Substitutions in an antibody Fv designed against a Paenibacillus helix-turn-helix protein

The target was a helix-turn-helix domain-containing protein from an unclassified Paenibacillus.

Target sequence: MLERLKIYIACEDVNMIWDERDVLAFDSMWNEGLSIEDIAKSFDRDADEIALLIMDRARRGLIKNRPNGVFGRRMPA

Starting Fv, numbered sequentially along each chain: VH: QVQLEQSGAEVKKPGSSVKVSCKASGPNSTSRYVSWVRQAPGQGLEWMGRIDRNNGIANYAQKFQGRVTFTADKSTATSYMELRSLKSEDTAVYYCARIQILEGSLAMDVWGLGTTVTVSS VL: DIVMTQSPLSLPVIPGEPASISCRSSQSLISILGRNKLDWYLQKPGQSPQLLIYLASNRASGVPDRFSGSGSGTDFTLTISRVEAEDVGVYYCLQSLSLIRLTFGGGTKLEIK

Here is the predicted structure of the unmutated complex.
Amino acid sequence: MLERLKIYIACEDVNMIWDERDVLAFDSMWNEGLSIEDIAKSFDRDADEIALLIMDRARRGLIKNRPNGVFGRRMPA
Amino acid sequence: QVQLEQSGAEVKKPGSSVKVSCKASGPNSTSRYVSWVRQAPGQGLEWMGRIDRNNGIANYAQKFQGRVTFTADKSTATSYMELRSLKSEDTAVYYCARIQILEGSLAMDVWGLGTTVTVSS
Amino acid sequence: DIVMTQSPLSLPVIPGEPASISCRSSQSLISILGRNKLDWYLQKPGQSPQLLIYLASNRASGVPDRFSGSGSGTDFTLTISRVEAEDVGVYYCLQSLSLIRLTFGGGTKLEIK
């Protein structure tokens, strides 16, 4: 049995907590092709937190690749 | 425009507590996150932490963990910072700041005028 | 915590001349999306801080174009191309890579000679 010397917790400096309804809204915005900046603004969340949600939803098979990838398409002003 | 109105100056004895309020007004005044920052006389800015006004969950800088509590009242658009067990080195101006998302990044774009807290015997 | 180091501590300038302020971080501020999570703030005498630059190089609304930010990774610079009297105050950098543990630099005081 290998001794564990130290523990590292990934992403401990990022808020990983989401309201479930916001996650469903995110899936919708992703499928519509919105830019990560517009999604971040919509939720008042840093785009790094959106990127982590993207990874989680994609890993679970709940969203799929889209033409403009993570960055999407910015909405006109 | 968004404005953050803070409560008035306070003079406190060591060992007591202080509670500073921060009321938001104006269009788009109900941003999700509010930060607290303090500045001791002649010193730089020190980030104290932030609160998510939607769910009441706060994150505190390590230095203040256990001594500070952030709360929010959504019905009055008011956030609060309570600092307990005051020491003379807690003498400072305390600011609240609205966090806004700019190009996908959090930034403190609107600040209150500050609340002076003086801790002296 | 990410340590932010500013230099110089004090910067006397002659109006009309350029000024540069340095900020260095103890680790790279490049986020997973390739952005430099470094902001600049100005606190004029007797006032609250105000946002000048976000994401290392973007000017906040209403900030004159004589202010510019540059740098990447661990080394960042705020440049004022032609200093005006109204620019006096203390300049702070801030890292927001650590989203729940933001840290400020120690500040650089800009003064008119």

All structures and effects described here were predicted by a model, and none was tested experimentally.

In the first trial, light Leu97→Phe and Leu99→Thr were predicted to help binding, and both entered the working design. Light Thr99 kept the backbone hydrogen bond to target Asp13 and added hydrogen bonds to target Glu49 and the Asn15 backbone, suggesting that a hydroxyl suited this polar site. Light residue 97 remained peripheral.

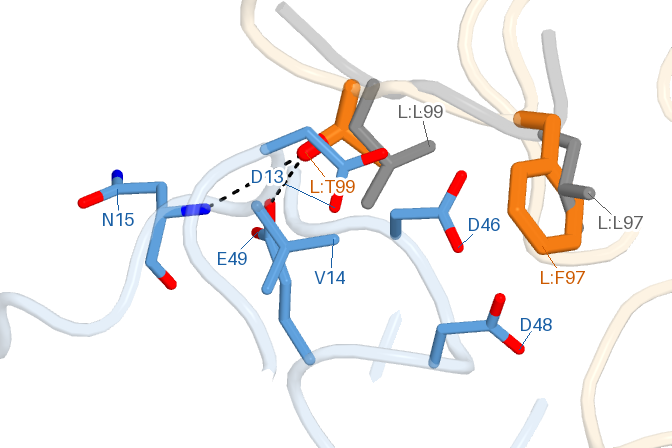
Light Leu99→Thr and Leu97→Phe, with old side chains in gray, new ones in orange and target residues, including Asp13, Asn15 and Glu49, in blue. Dashes in these pictures mark polar contacts in a single prediction; the text goes by what most predictions agree on, which may be fewer bonds.

Where heavy Glu103→Gln was made, predicted affinity was preserved. Either side chain only grazed target Glu37, so removing the negative charge probably relieved little repulsion. The substitution was not kept.

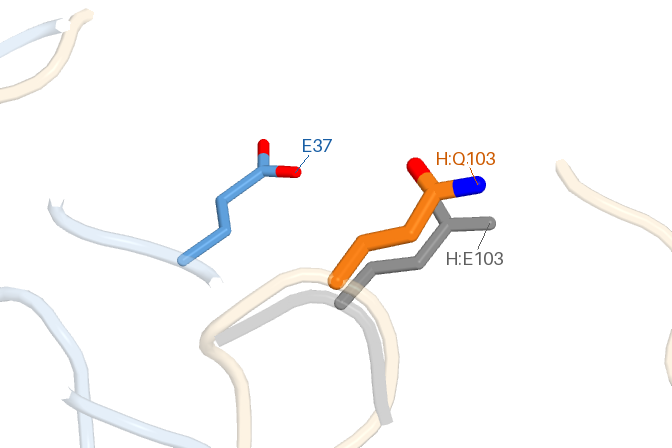
Heavy Glu103→Gln beside target Glu37.

With heavy Ile101→Tyr and light Lys37→Tyr in place, the Fv was expected to bind far worse. Heavy Ile101 had rested against target Ala40, Asp44 and Arg45, and light Lys37 had formed a salt bridge with target Asp46. The variant could not be placed reliably on the target, leaving added bulk and lost charge as possible causes.

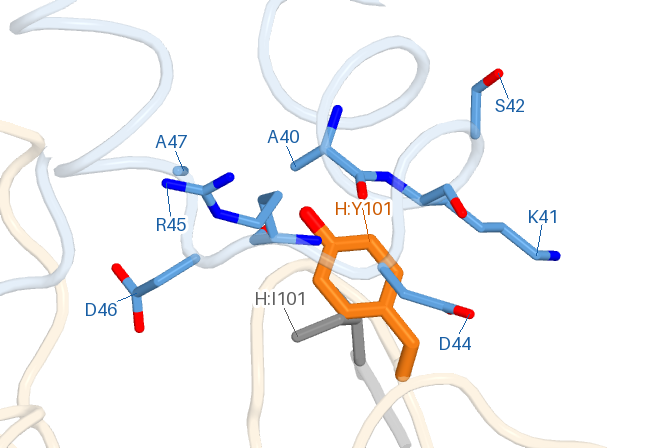
Heavy Ile101→Tyr superimposed on the earlier pose, near target Ala40, Asp44 and Arg45.

The reversion light Phe97→Leu appeared neutral in the model, and phenylalanine was retained. Both residues made only glancing contact around target Val14. This pointed to light Thr99 as the source of the first trial's gain.

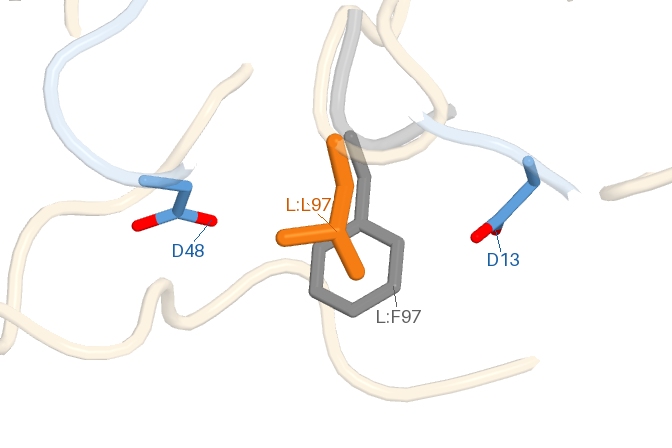
Light Phe97→Leu with target Asp13 and Asp48.

When heavy Gly104→Lys and light Phe97→Ile were introduced, computed affinity fell. Heavy Lys104 lay against target Glu37 but lacked the backbone hydrogen bond that glycine had made to target Ala47. Because light residue 97 stayed marginal, loss of that bond seemed the likelier cause, although it was not isolated.

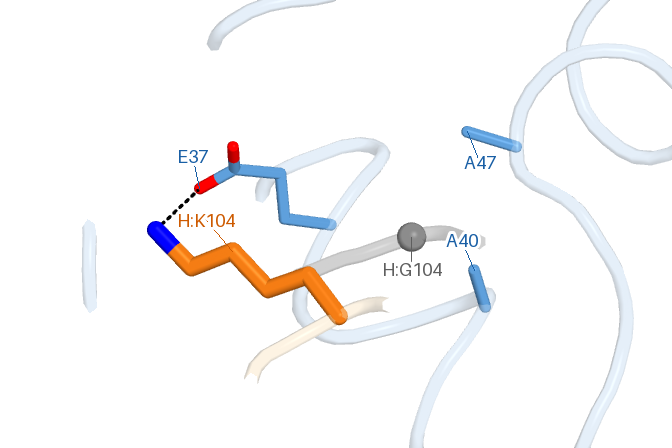
Heavy Gly104→Lys with target Glu37, Ala40 and Ala47.

Carrying heavy Asn54→Tyr, Asn55→Leu and Ile101→Leu, the Fv was predicted to bind better, and all three were adopted. The asparagines had scarcely engaged the target, whereas heavy Tyr54 hydrogen-bonded to target Asp22 and heavy Leu55 made a hydrophobic contact with target Ile17. Heavy Leu101 kept target Ala40 and exchanged Asp44 and Arg45 for Lys41. Meanwhile, heavy Arg32 lost a salt bridge to target Asp22, but it and heavy Tyr33 gained hydrogen bonds to the target backbone at Phe43 and Asp44. The benefit could not be assigned to one substitution.

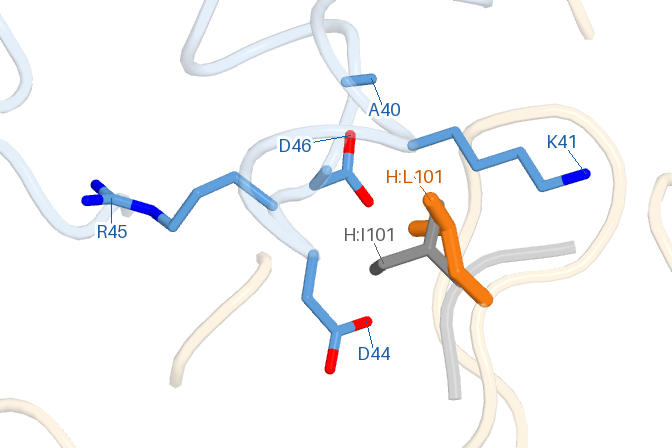
Heavy Ile101→Leu among target Ala40, Lys41, Asp44 and Arg45.

Heavy Ile57→Ser and Leu101→Glu, together with light Lys37→His, were predicted to hurt binding severely. No dependable binding mode emerged. The original heavy residues had covered target Ile17, Ala40 and Lys41, while light Lys37 had paired with target Asp46 and Asp48. Losing nonpolar surface, adding an acid near an acidic patch and replacing lysine with a mostly neutral histidine could each have contributed.

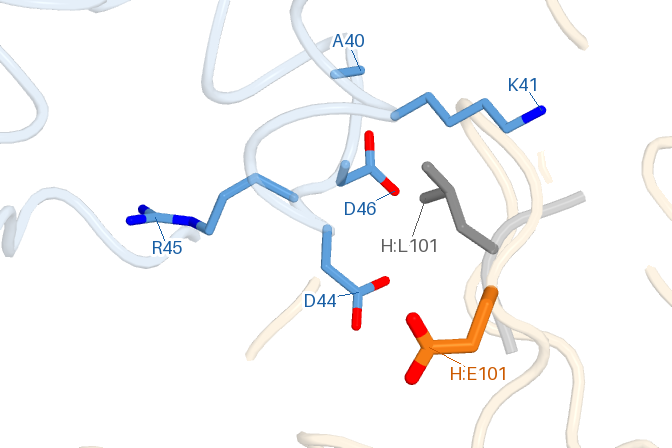
Heavy Leu101→Glu superimposed on the earlier pose, near target Ala40, Lys41 and Asp44.

Where light Ser98→Gly was made, modelled affinity climbed, and glycine joined the working design. The serine's hydrogen bond to target Asp13 disappeared, but light Arg101 now contacted that aspartate, and light Arg35 gained salt bridges to target Asp46 and Asp48. Glycine may have let the loop settle more comfortably, although the contacts alone did not establish why it helped.

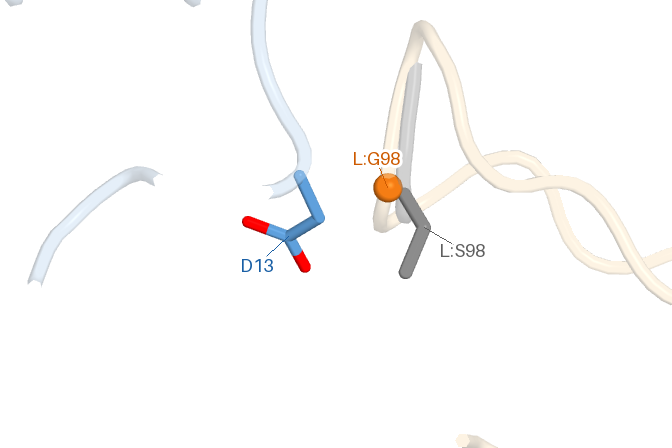
Light Ser98→Gly beside target Asp13.

With heavy Arg32→Lys and light Ile100→Pro, the Fv was expected to bind much worse, and its placement became uncertain. Heavy Arg32 had hydrogen-bonded to the backbone of target Phe43, and light Ile100 had paired backbone to backbone with target Asp13 while touching Val14 and Asn15. Proline has no amide hydrogen to donate, and lysine lacks arginine's hydrogen-bonding geometry, so either might have been responsible.

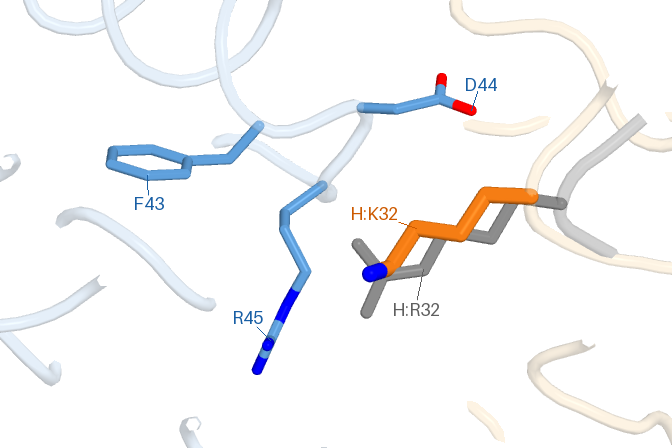
Heavy Arg32→Lys with target Phe43, Asp44 and Arg45.

Heavy Gly104→Arg and light Ile32→Val appeared to weaken binding in the model. Heavy Arg104 formed a salt bridge with target Glu37 but, like lysine before it, gave up the backbone bond to target Ala47. The shorter light Val32 lost target Leu52 and engaged Asp48, while light Arg35 left target Asp46 and Asp48 for Glu37. The new charge pairs apparently did not repay these losses.

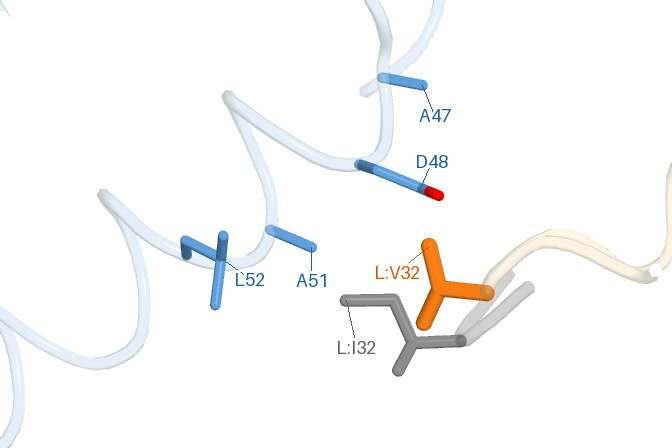
Light Ile32→Val with target Asp48, Ala51 and Leu52.

When heavy Leu55→Pro and Leu101→Tyr were combined with light Arg101→Gln, predicted affinity dropped sharply. Heavy Pro55 no longer reached target Ile17, and its neighbour Tyr54 lost target Asp22, consistent with a distorted loop. Light Gln101 could not maintain the salt bridge to target Glu12. Heavy Tyr101 still lay against target Ala40 and Lys41, so its share of the loss was unclear.

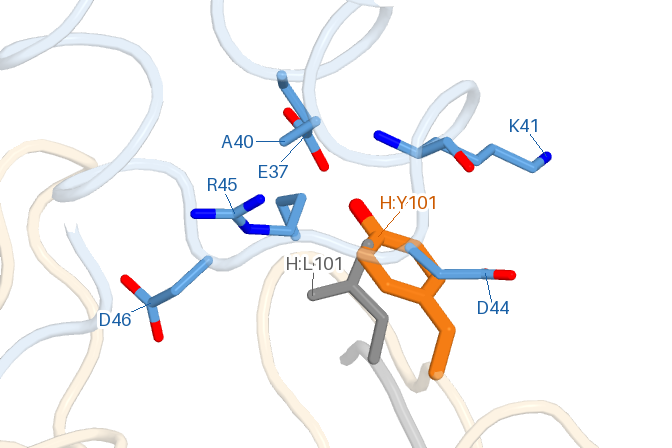
Heavy Leu101→Tyr near target Ala40, Lys41 and Asp44.

With light Lys37→Ser, Thr99→Gly and Ile100→Val in place, the Fv was computed to bind far worse, and no credible complex was obtained. The substitutions removed the charge that had paired with target Asp46 and Asp48 and the hydroxyl that had bonded to target Glu49. They also shortened a side chain lying along target Asp13 to Asn15. Together, they probably undermined the light chain's hold on this acidic surface.

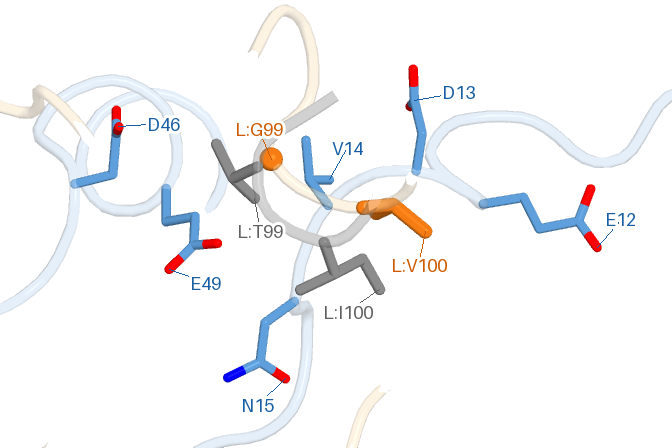
Light Ile100→Val and Thr99→Gly superimposed on the earlier pose, near target Asp13, Val14, Asn15 and Glu49.

Heavy Arg50→Tyr and Ser105→Asn were predicted to hurt binding. Heavy residue 50 only brushed target Asn15 before and after, as heavy residue 105 did target Asp46, so direct contacts did not explain the result. Loss of a positive charge near target Glu49 was one possibility.

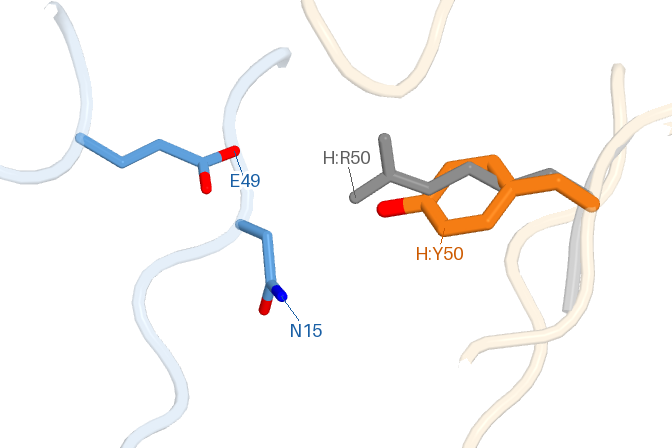
Heavy Arg50→Tyr with target Asn15 and Glu49.

Where heavy Leu101→Gln was made alongside light Ile32→Leu and Arg35→Leu, modelled affinity fell steeply. Heavy Gln101 lost the packing against target Ala40 and Lys41. Light Leu32 made a backbone hydrogen bond to target Asp48 but left Ala51 and Leu52, and light Leu35 offered nothing in place of the salt bridges to target Asp46 and Asp48. Nonpolar fit and charge complementarity thus seemed to suffer together.

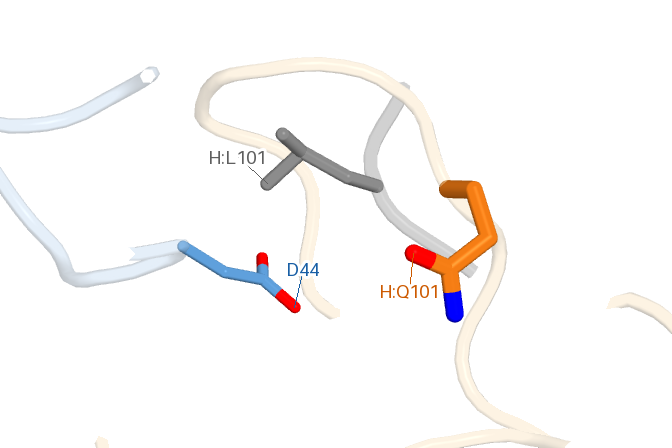
Heavy Leu101→Gln near target Asp44, with the earlier binder superimposed on the new pose.

Bearing heavy Tyr54→Lys and light Phe97→Leu, the Fv was expected to bind about equally well, and the working design was unchanged. Heavy Lys54 replaced the hydrogen bond to target Asp22 with a salt bridge, and light residue 97 remained peripheral. Light Arg35 lost its bridges to target Asp46 and Asp48 at no net cost, suggesting that they were not essential.

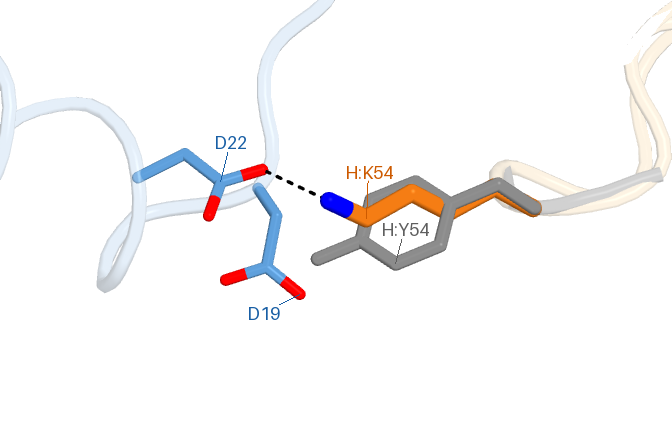
Heavy Tyr54→Lys with target Asp19 and Asp22.

Heavy Tyr54→Gly and Gly104→Val seemed neutral for predicted binding and were not adopted. Heavy Gly54 lost target Asp22, while heavy Leu55 gained contact with target Trp18. Unlike lysine and arginine, heavy Val104 preserved the backbone bond to target Ala47 while packing against it and Glu37. That bond may therefore have mattered more than glycine itself, although opposing effects of the two substitutions could have cancelled.

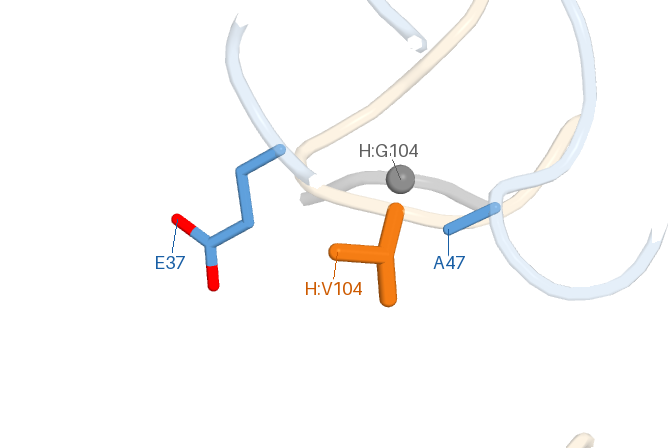
Heavy Gly104→Val with target Glu37 and Ala47.

When heavy Tyr54→His, Leu55→Phe and Leu101→Ile were made, computed affinity declined. Heavy His54 bonded to target Asp19 instead of Asp22. Heavy Phe55 spread across target Ile17, Trp18 and Asp19, but heavy Ile57 lost its own contact with target Ile17. Heavy Ile101 returned to target Asp44 and Arg45 at the expense of Lys41. The broader aromatic contact apparently did not offset these rearrangements.

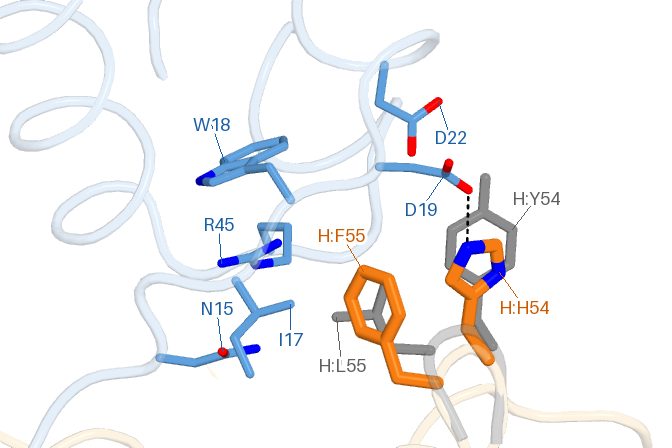
Heavy Leu55→Phe and Tyr54→His with target Ile17, Trp18, Asp19 and Asp22.

The best design overall was the working design established in the eighth trial, carrying heavy Asn54→Tyr, Asn55→Leu and Ile101→Leu with light Leu97→Phe, Ser98→Gly and Leu99→Thr. It was predicted to bind far better than the starting Fv, and its interface was modelled with moderate confidence.

Final Fv: VH: QVQLEQSGAEVKKPGSSVKVSCKASGPNSTSRYVSWVRQAPGQGLEWMGRIDRYLGIANYAQKFQGRVTFTADKSTATSYMELRSLKSEDTAVYYCARIQLLEGSLAMDVWGLGTTVTVSS VL: DIVMTQSPLSLPVIPGEPASISCRSSQSLISILGRNKLDWYLQKPGQSPQLLIYLASNRASGVPDRFSGSGSGTDFTLTISRVEAEDVGVYYCLQSFGTIRLTFGGGTKLEIK

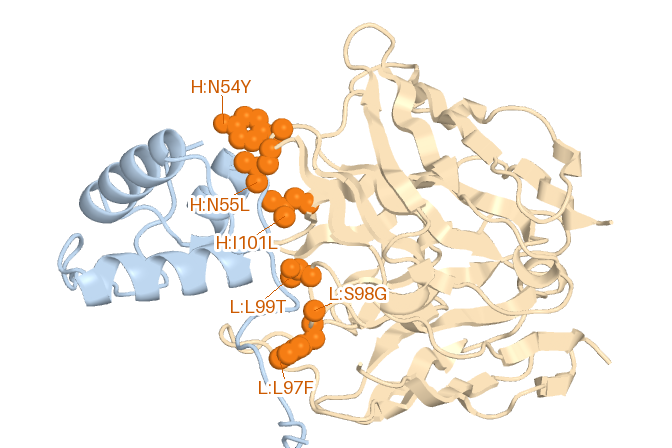
The final complex, with the target in pale blue, the binder in pale orange and side chains that differ from the start as orange spheres.

Overall, the predictions favored positive charge and hydrogen-bond donors against the target's acidic residues: light Lys37 at target Asp46 and Asp48, light Arg101 at target Glu12, and light Thr99, preceded by glycine, at target Glu49. They favored medium-sized aliphatic side chains on the nonpolar patches, with heavy Leu55 and Ile57 on target Ile17, heavy Leu101 on target Ala40 and Lys41, and light Ile32 and Leu33 around target Ala51. Bonds to the target backbone completed the interface, from light residues 99 and 100 to Asp13, heavy residue 104 to Ala47, and heavy Arg32 and Tyr33 to Phe43 and Asp44. Heavy positions 54 and 103 and light position 97 appeared more permissive.

The predictions disfavored variants that replaced light Lys37, put aromatic or polar residues at heavy 101, placed long basic side chains at heavy 104, or introduced proline into contacting loops. Each of these changes was made alongside others, so its individual cost remained an inference.